# Design review: a nanobody against a bacterial DUF4325 domain-containing protein

Target, a bacterial DUF4325 domain-containing protein: MSKIDISKDFSEYPAGRYRVDGEYSGEVFREDLLVPNLLKSDVVEIVFDGSMGYGSSFLEEAFGGLVRLGKFTKEILHQKLSLKYKEDPYLIEEVWHYIDSAKVQA

Starting nanobody, numbered sequentially rather than by an antibody scheme: EVQLVESGGGLVQPGGSLTLSCAASGSSISNYLMAWYRQAPGKKRELVAGITPRGKPFYMDSVKGRFTISRDNAKNSVYLQMNSLRAEDTAVYYCTADNYSHALGPGLDYWGQGTLVTVSS

The predicted pose of the binder on its target:
């Protein structure tokens, strides 16, 4: 089991979609932190608390991109991801929406 | 759906001040996460500051204490007050709008065309 505390392990101010938007964007989080942990552990806990909040482009790129780019299926992600946000549990529903609605591209 | 137009850029001396404005149209920004990014020549684009729909601002360390972001939802506008400007603040500044939590939309963000700020003697 791995744990990613976004505010401590990545940024208190995650923002933007692509790597070209900045070093704390959704693409950077997905490729540099999220995917490696998903590959090495059976379960990855993600803690959202401690950051200022999350824009939808960050969340869709980080989590929807797992499916859209063909790296994981939504079924596998439901088994492997544990999403925690005490302050705003409705954000967790948004993240699952992006995972569940994503289509594999190409 | 949201159109963003930045203004207020220009040439300013080190230590000076400048106010950037971002006027939004097409939709209300009241539920959007609004932010300013910048890109200096030959550098990667970087987040500068942002402000939540409820008005909570946040700043990157490089600008904290010198810049102030604010929003006026009635005017559908966002502002960046830049004080104590330095040469390294020279960049094109972009306004962005992003849906903020609980949105069921496609996760799209919107970008303005940018306004140039030059800090030079």
């Amino acid at each position: 089991m791995s744990k990613i505390d976004i505010s401590k392990d990545f940024s208190e101010y995650p923002a933007g979609r692509y790597r070209v938007d900045g070093e704390y964007s959704g693409e950077v989080f997905r490729e540099d932190l999220l995917v490696p942990n998903l590959l090495k552990s059976d379960v990855v806990e993600i803690v959202f608390d401690g950051s200022m909040g999350y824009g939808s482009s960050f969340l869709e790129e980080a989590f929807g991109g797992l499916v859209r780019l063909g790296k994981f299926t939504k079924e596998i992600l439901h088994q492997k991801l544990s999403l925690k946000y005490k302050e705003d549990p409705y954000l967790i529903e948004e993240v699952w929406h992006y995972i569940d609605s994503a289509k594999v591209q190409a | 759906e949201v159109q963003l137009v930045e203004s207020g850029g220009g040439l300013v001396q080190p230590g000076g001040s400048l106010t950037l404005s971002c006027a939004a149209s097409g939709s209300s920004i009241s539920n959007y996460l609004m932010a300013w990014y910048r890109q200096a020549p030959g550098k990667k684009r970087e987040l500068v500051a942002g402000i939540t729909p409820r008005g909570k601002p946040f700043y990157m360390d490089s600008v904290k204490g010198r810049f102030t972001i604010s929003r006026d939802n009635a005017k559908n506008s966002v502002y960046l007050q830049m004080n104590s400007l330095r040469a390294e603040d020279t960049a094109v500044y972009y306004c962005t709008a992003d849906n903020y939590s609980h949105a069921l939309g496609p996760g799209l963000d919107y970008w303005g065309q940018g306004t140039l700020v030059t800090v030079s003697s």

Every structure and outcome described here is computed, and none rests on a binding measurement.

## 1. Tyr100 to Pro

Mutating the binder's CDR3 residue Tyr100 to Pro is predicted to be deleterious. The tyrosine lies against target Gly53 and Tyr54, whereas proline only grazes target Tyr54, Ser56 and Glu94. Lost aromatic packing is a likely cause, although proline also constrains the backbone. The starting design remains the baseline.

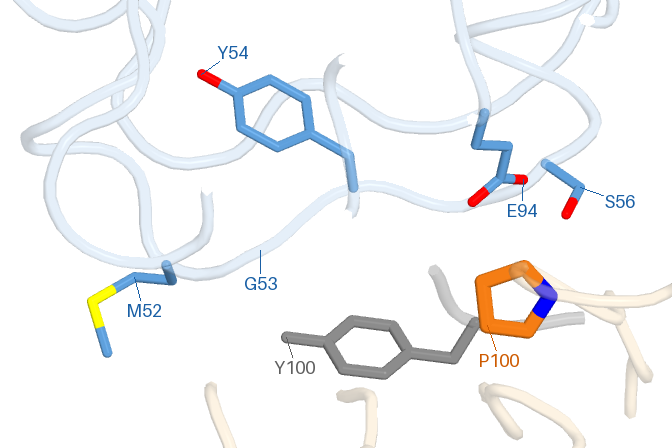
Tyr100 to Pro, with the old side chain in gray, the new one in orange, and target residues including Gly53 and Tyr54 in blue. Throughout, dashed lines are the polar contacts of just the one model drawn; the text goes by what most predictions agree on, which may be fewer bonds.

## 2. Tyr100 to Phe

Tyr100 to Phe is predicted to be neutral. Phenylalanine keeps the contacts with target Gly53 and Tyr54, suggesting that the ring matters more than the hydroxyl. Elsewhere, binder Leu47 loses contact with target Ala15. The baseline keeps tyrosine.

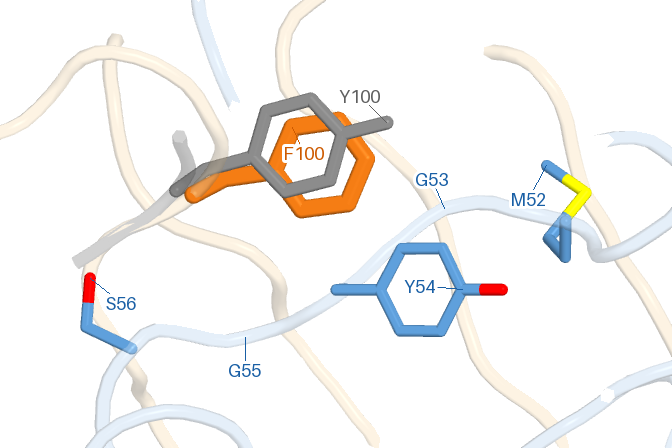
Tyr100 to Phe beside target Gly53 and Tyr54.

## 3. Gly107 to Ala

With Gly107 to Ala in CDR3, the modelled interface improves. The backbone hydrogen bond to target Arg17 persists, and the added methyl group settles against target Ser56, Glu60 and Tyr98. Filling this small space appears to outweigh the loss of a hydrogen bond from binder Asp98 to the target's Ser56 backbone. This candidate becomes the baseline.

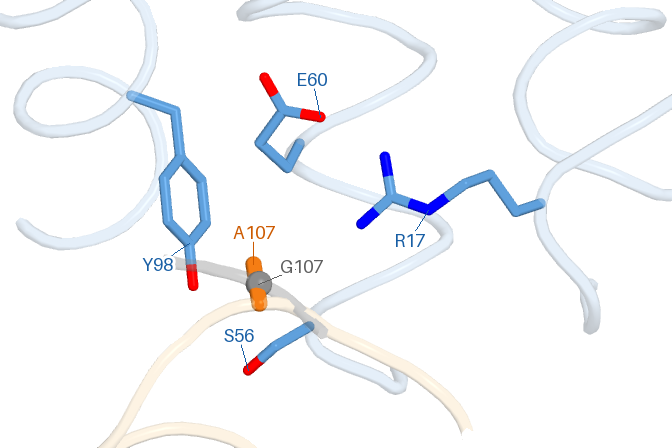
Gly107 to Ala among target Arg17, Ser56, Glu60 and Tyr98.

## 4. Asp109 to Glu

Changing CDR3 Asp109 to Glu is expected to make little difference. The longer side chain stays against target Ser57 and adds a hydrogen bond to it, but its negative charge still sits near that of target Asp21. The mutation is not kept.

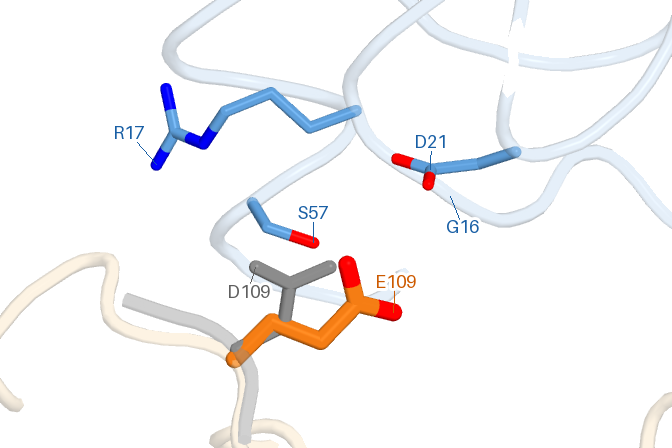
Asp109 to Glu near target Asp21 and Ser57.

## 5. Leu33 to Val

Leu33 to Val, in CDR1, is expected to hurt. Leucine just reaches target Met52 and Gly55, while the shorter valine makes no consistent contact. Binder Tyr100 also loses its packing against target Gly53, so leucine may support neighbouring interactions. Leucine stays.

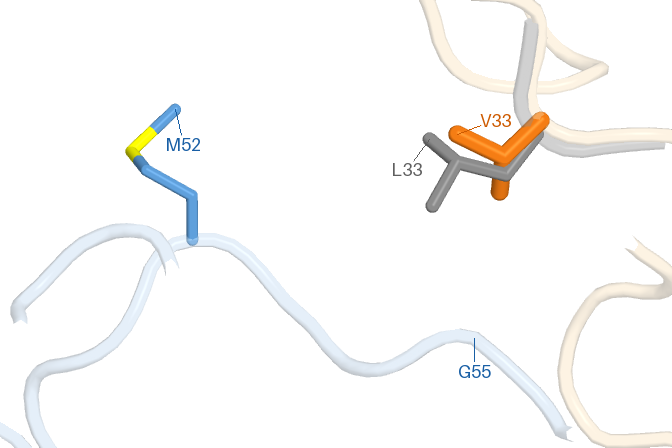
Leu33 to Val near target Met52 and Gly55.

## 6. His102 to Leu

The CDR3 mutation His102 to Leu is predicted to destabilize the complex. Histidine rests against target Asp88 and Tyr90, hydrogen-bonds to Asp88, and bonds through its backbone to target Glu94. Leucine only brushes Tyr90 and Glu94, and binder Tyr100 again loses target Gly53. This acidic patch probably suits a polar ring better than a hydrocarbon, and histidine is retained.

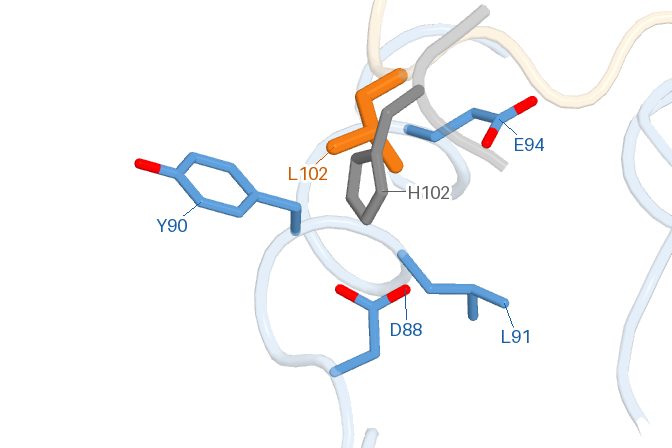
His102 to Leu beside target Asp88, Tyr90 and Glu94.

## 7. Ala107 to Val

Ala107 to Val is predicted to be strongly deleterious. Valine keeps the backbone bond to target Arg17 and touches the same target residues, Ser56, Glu60 and Tyr98, so the contacts alone do not explain the result. A branched side chain may crowd the space or strain the loop. The baseline keeps alanine.

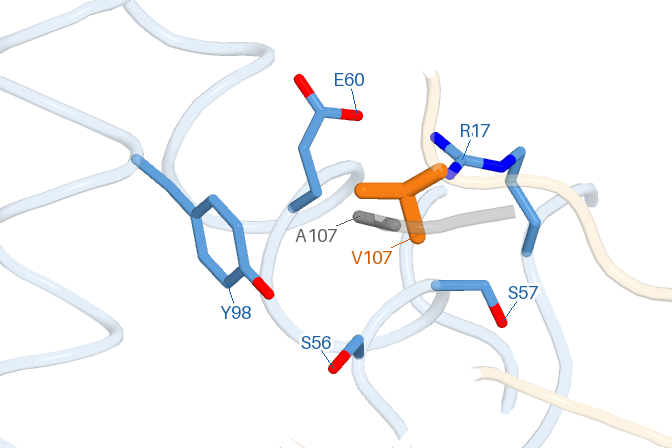
Ala107 to Val among target Arg17, Ser56, Glu60 and Tyr98.

## 8. Phe58 to Tyr

In CDR2, Phe58 to Tyr is predicted to be neutral. Either ring lies against target Tyr13 and Met52. Binder Met60 loses its packing with target Tyr13, as does binder His102 with target Asp88, at no evident net cost. The baseline is unchanged.

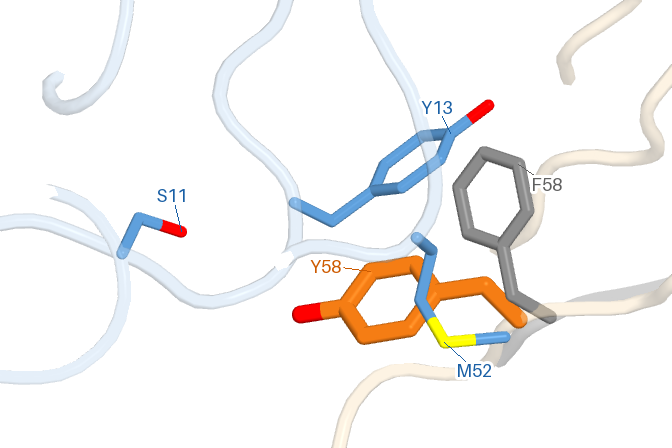
Binder Phe58 to Tyr beside target Tyr13 and Met52.

## 9. Asp98 to Leu

Mutating CDR3 Asp98 to Leu makes the modelled interface deteriorate. Aspartate sits against target Gly55 and Ser57 and hydrogen-bonds to both the backbone and side chain of Ser57. Leucine's side chain cannot make these bonds and merely skims target Ala15.

Binder His102 trades target Asp88 for new bonds to target Tyr54 and Glu94, and binder Tyr37 loses its bond to the target's Gly16 backbone. The rearrangement apparently cannot replace a polar anchor, and the candidate is dropped.

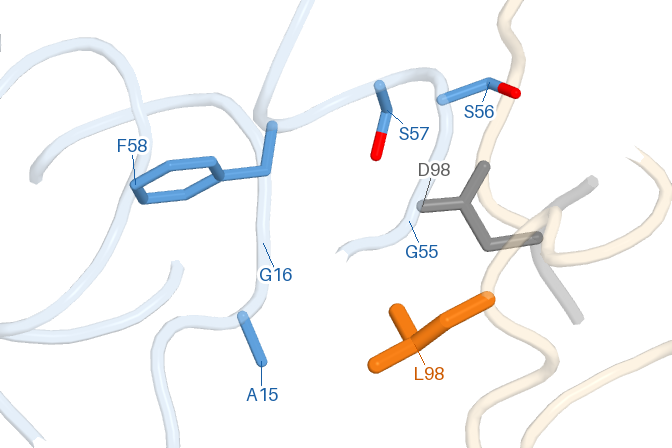
Asp98 to Leu near target Ala15, Gly55 and Ser57.

## 10. Leu108 to Ile

Leu108 to Ile, in CDR3, is predicted to be beneficial. Both residues make only marginal contact with target Arg17, and binder His102 loses its packing against target Asp88, so the contacts do not account for the gain. Isoleucine may favor a suitable loop shape. It is carried into the baseline.

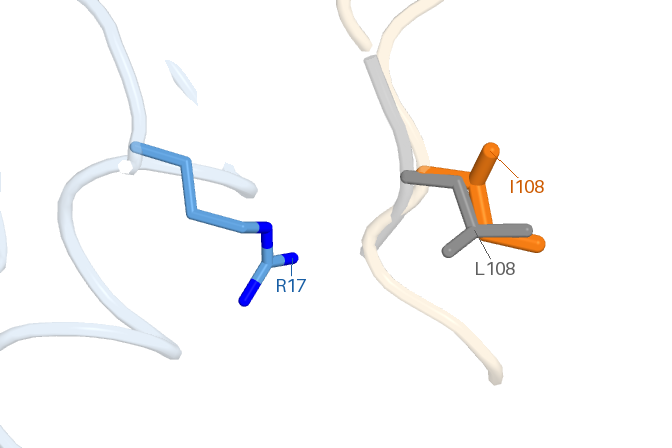
Leu108 to Ile near target Arg17.

## 11. Ala103 to Asn

The CDR3 mutation Ala103 to Asn is expected neither to help nor to hurt. Both side chains sit at the fringe of target Ser56, Glu94 and Tyr98, and the amide gains no hydrogen bond to them. Alanine stays.

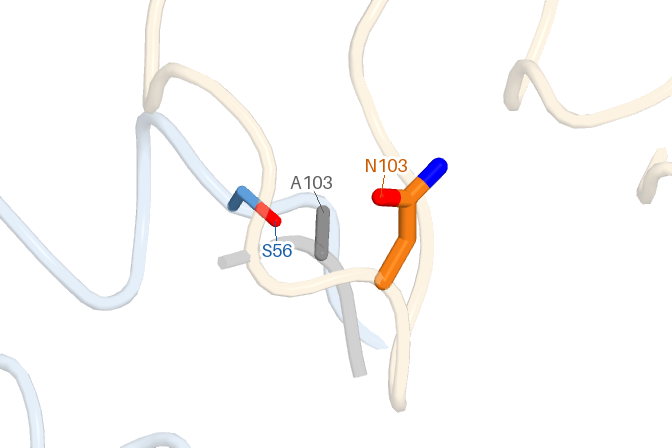
Ala103 to Asn near target Ser56.

## 12. Asp109 to Thr

Asp109 to Thr is predicted to be deleterious. Threonine removes the like charge near target Asp21 and hydrogen-bonds to target Ser57, but loses the packing against that serine. Since aspartate and glutamate share both the packing and the charge, either may contribute more than relieving the repulsion does. The baseline keeps aspartate.

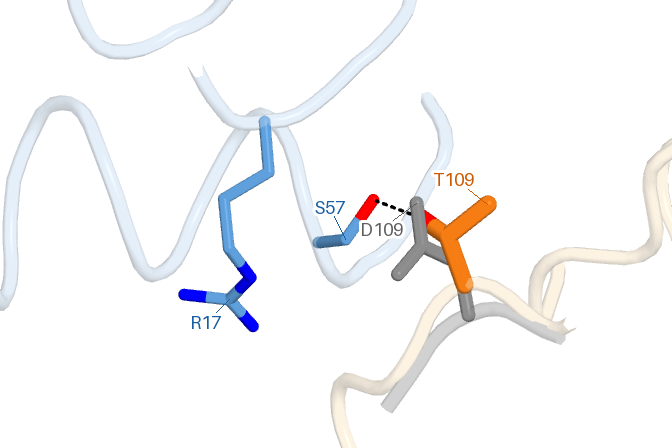
Asp109 to Thr beside target Arg17 and Ser57.

## 13. Asn99 to Gly

Asn99 to Gly, in CDR3, is predicted to stabilize the complex greatly. This position hydrogen-bonds to target Ser56 through its backbone, and glycine preserves that arrangement. New packing appears elsewhere: binder Leu33 and Phe58 meet target Gly53, and binder Tyr37 meets target Ala15. Glycine's small size or backbone freedom plausibly lets the surfaces fit more closely. This candidate is the new baseline.

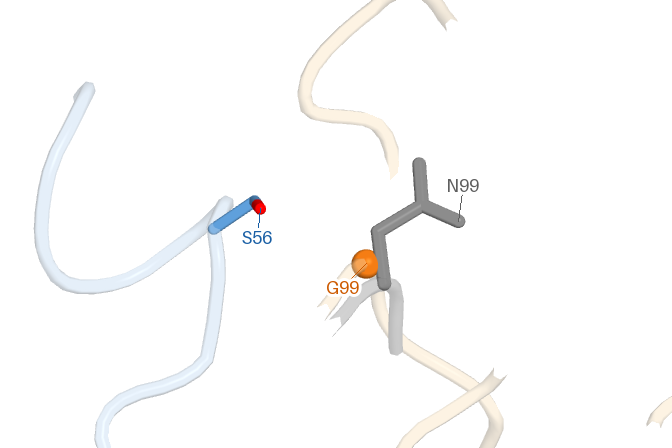
Asn99 to Gly beside target Ser56.

## 14. Ala107 to Gly

Reverting Ala107 to Gly is expected to hurt. The backbone bond to target Arg17 survives, but the packing against target Ser56, Glu60 and Tyr98 disappears, along with the contacts just gained by binder Leu33, Tyr37 and Phe58. Taken with the valine result, this suggests a space sized for a methyl group. Alanine is retained.

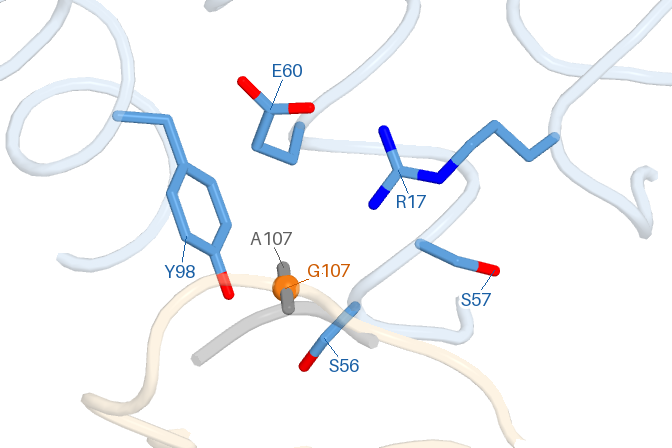
Ala107 to Gly among target Arg17, Ser56, Glu60 and Tyr98.

## 15. Ser101 to Asn

Changing CDR3 Ser101 to Asn is predicted to be neutral. Serine hydrogen-bonds to target Asp88, whereas asparagine only grazes target Asp88 and Glu94. That bond therefore seems dispensable, though the baseline keeps serine.

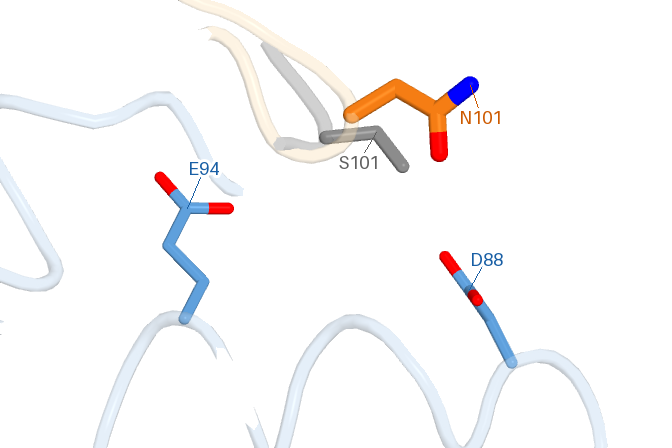
Ser101 to Asn near target Asp88 and Glu94.

## 16. Asp98 to Tyr

Asp98 to Tyr is predicted to destabilize the complex severely. In the baseline, aspartate nestles against target Gly55, Ser56 and Ser57, bonding to both serine backbones and the Ser57 side chain. The tyrosine candidate cannot be placed reliably, so its contacts cannot be interpreted. The ring may simply not fit this polar site, and the mutation is discarded.

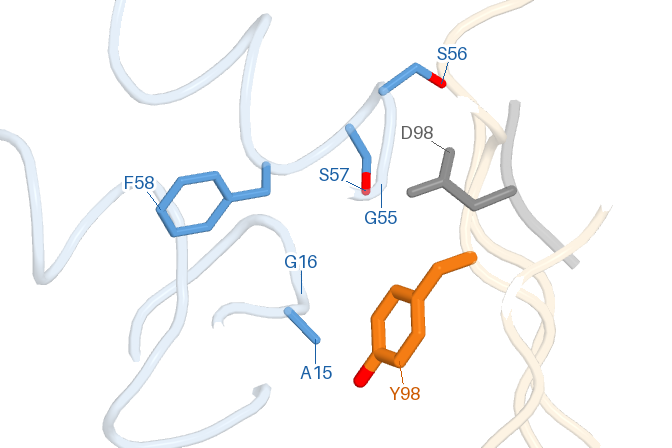
Asp98 to Tyr with target Gly55, Ser56 and Ser57.

## 17. Asp98 to His

With Asp98 to His, the modelled interface deteriorates sharply. Histidine loses the aspartate's hydrogen bonds and only brushes target Gly16 and Ser57. Binder Leu33 loses target Gly53, and binder Tyr37 and Leu47 lose target Ala15. A new bond from binder Asp109 to target Ser57 evidently does not compensate. The baseline stands.

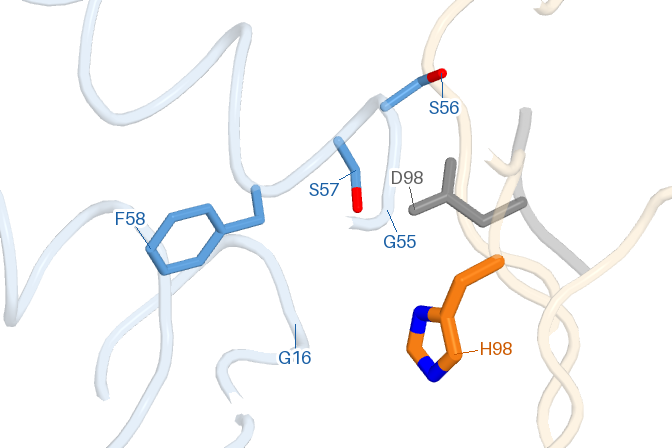
Asp98 to His near target Gly16, Ser56 and Ser57.

## 18. Asp98 to Asn

Asp98 to Asn is expected to hurt badly. Although nearly the same size as aspartate, asparagine retains only faint contact with target Ser57, and the surrounding contacts shift much as they do with histidine. Bulk therefore cannot explain every loss here. The site probably needs a carboxylate, whose charged oxygens readily accept hydrogen bonds from backbone amides and a serine hydroxyl. Aspartate stays.

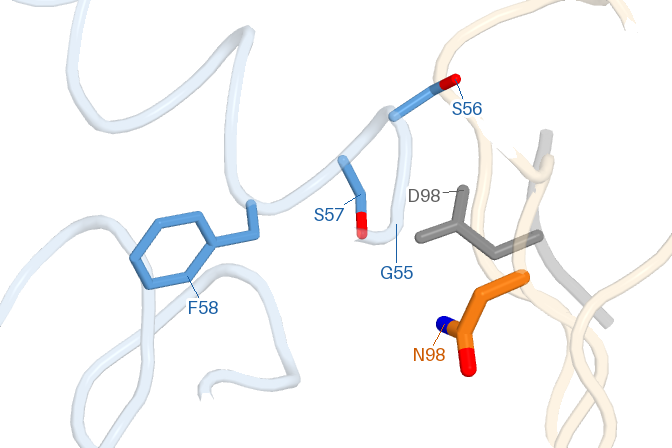
Asp98 to Asn beside target Gly55, Ser56 and Ser57.

## 19. Lys56 to Arg

In CDR2, Lys56 to Arg is predicted to be neutral. Arginine keeps the contact with target Met52 and adds a salt bridge to target Glu87. The cost of desolvating and ordering charged side chains may cancel that gain. The mutation is not adopted.

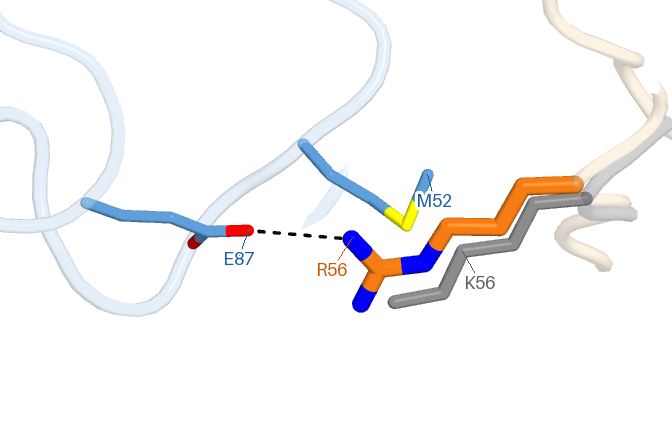
Lys56 to Arg near target Met52 and Glu87.

## The best design and what the predictions favor

The best design carries Gly107 to Ala, Leu108 to Ile and Asn99 to Gly. It is predicted to be far better than the starting nanobody, and its interface is modelled with confidence.

Final sequence: EVQLVESGGGLVQPGGSLTLSCAASGSSISNYLMAWYRQAPGKKRELVAGITPRGKPFYMDSVKGRFTISRDNAKNSVYLQMNSLRAEDTAVYYCTADGYSHALGPAIDYWGQGTLVTVSS

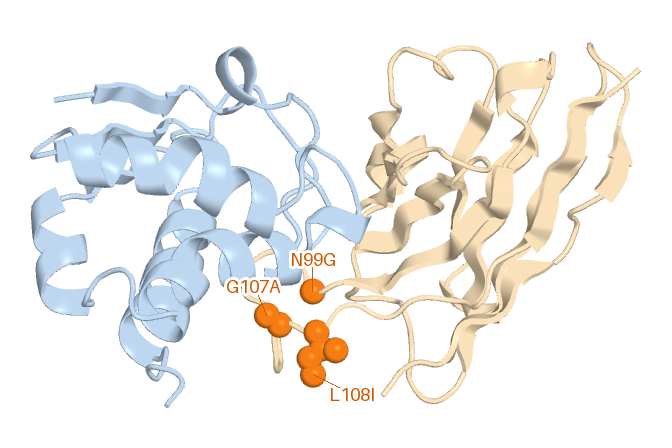
The final complex, with the target in pale blue, the binder in pale orange and the side chains that differ from the start as orange spheres.

The predictions favor a CDR3 fitted closely around target Gly55, Ser56 and Ser57. On the binder, that means aspartate at 98 as the hydrogen-bonding anchor, glycine at 99, and alanine at 107 against target Ser56, Glu60 and Tyr98. They also favor an aromatic ring at 100, histidine at 102 facing the acidic patch, an acidic residue at 109 and, for reasons the contacts leave open, isoleucine at 108.

Outside CDR3, the predictions prefer leucine to valine at binder position 33 and accept phenylalanine or tyrosine at 58. The binder's framework contributes too: Tyr37 and Leu47 meet target Ala15, Met60 meets target Tyr13, and Arg45 and Trp111 meet target Asp21, the arginine through a salt bridge. These framework positions remain untested.

Above all, the predictions argue against replacing binder Asp98, even with asparagine, or enlarging position 107 to valine. They also disfavor proline at 100, leucine at 102, glycine at 107 and threonine at 109. An extra salt bridge at 56 or hydrogen bond at 109 brings no predicted gain, so close fit appears to count for more than added polar contacts.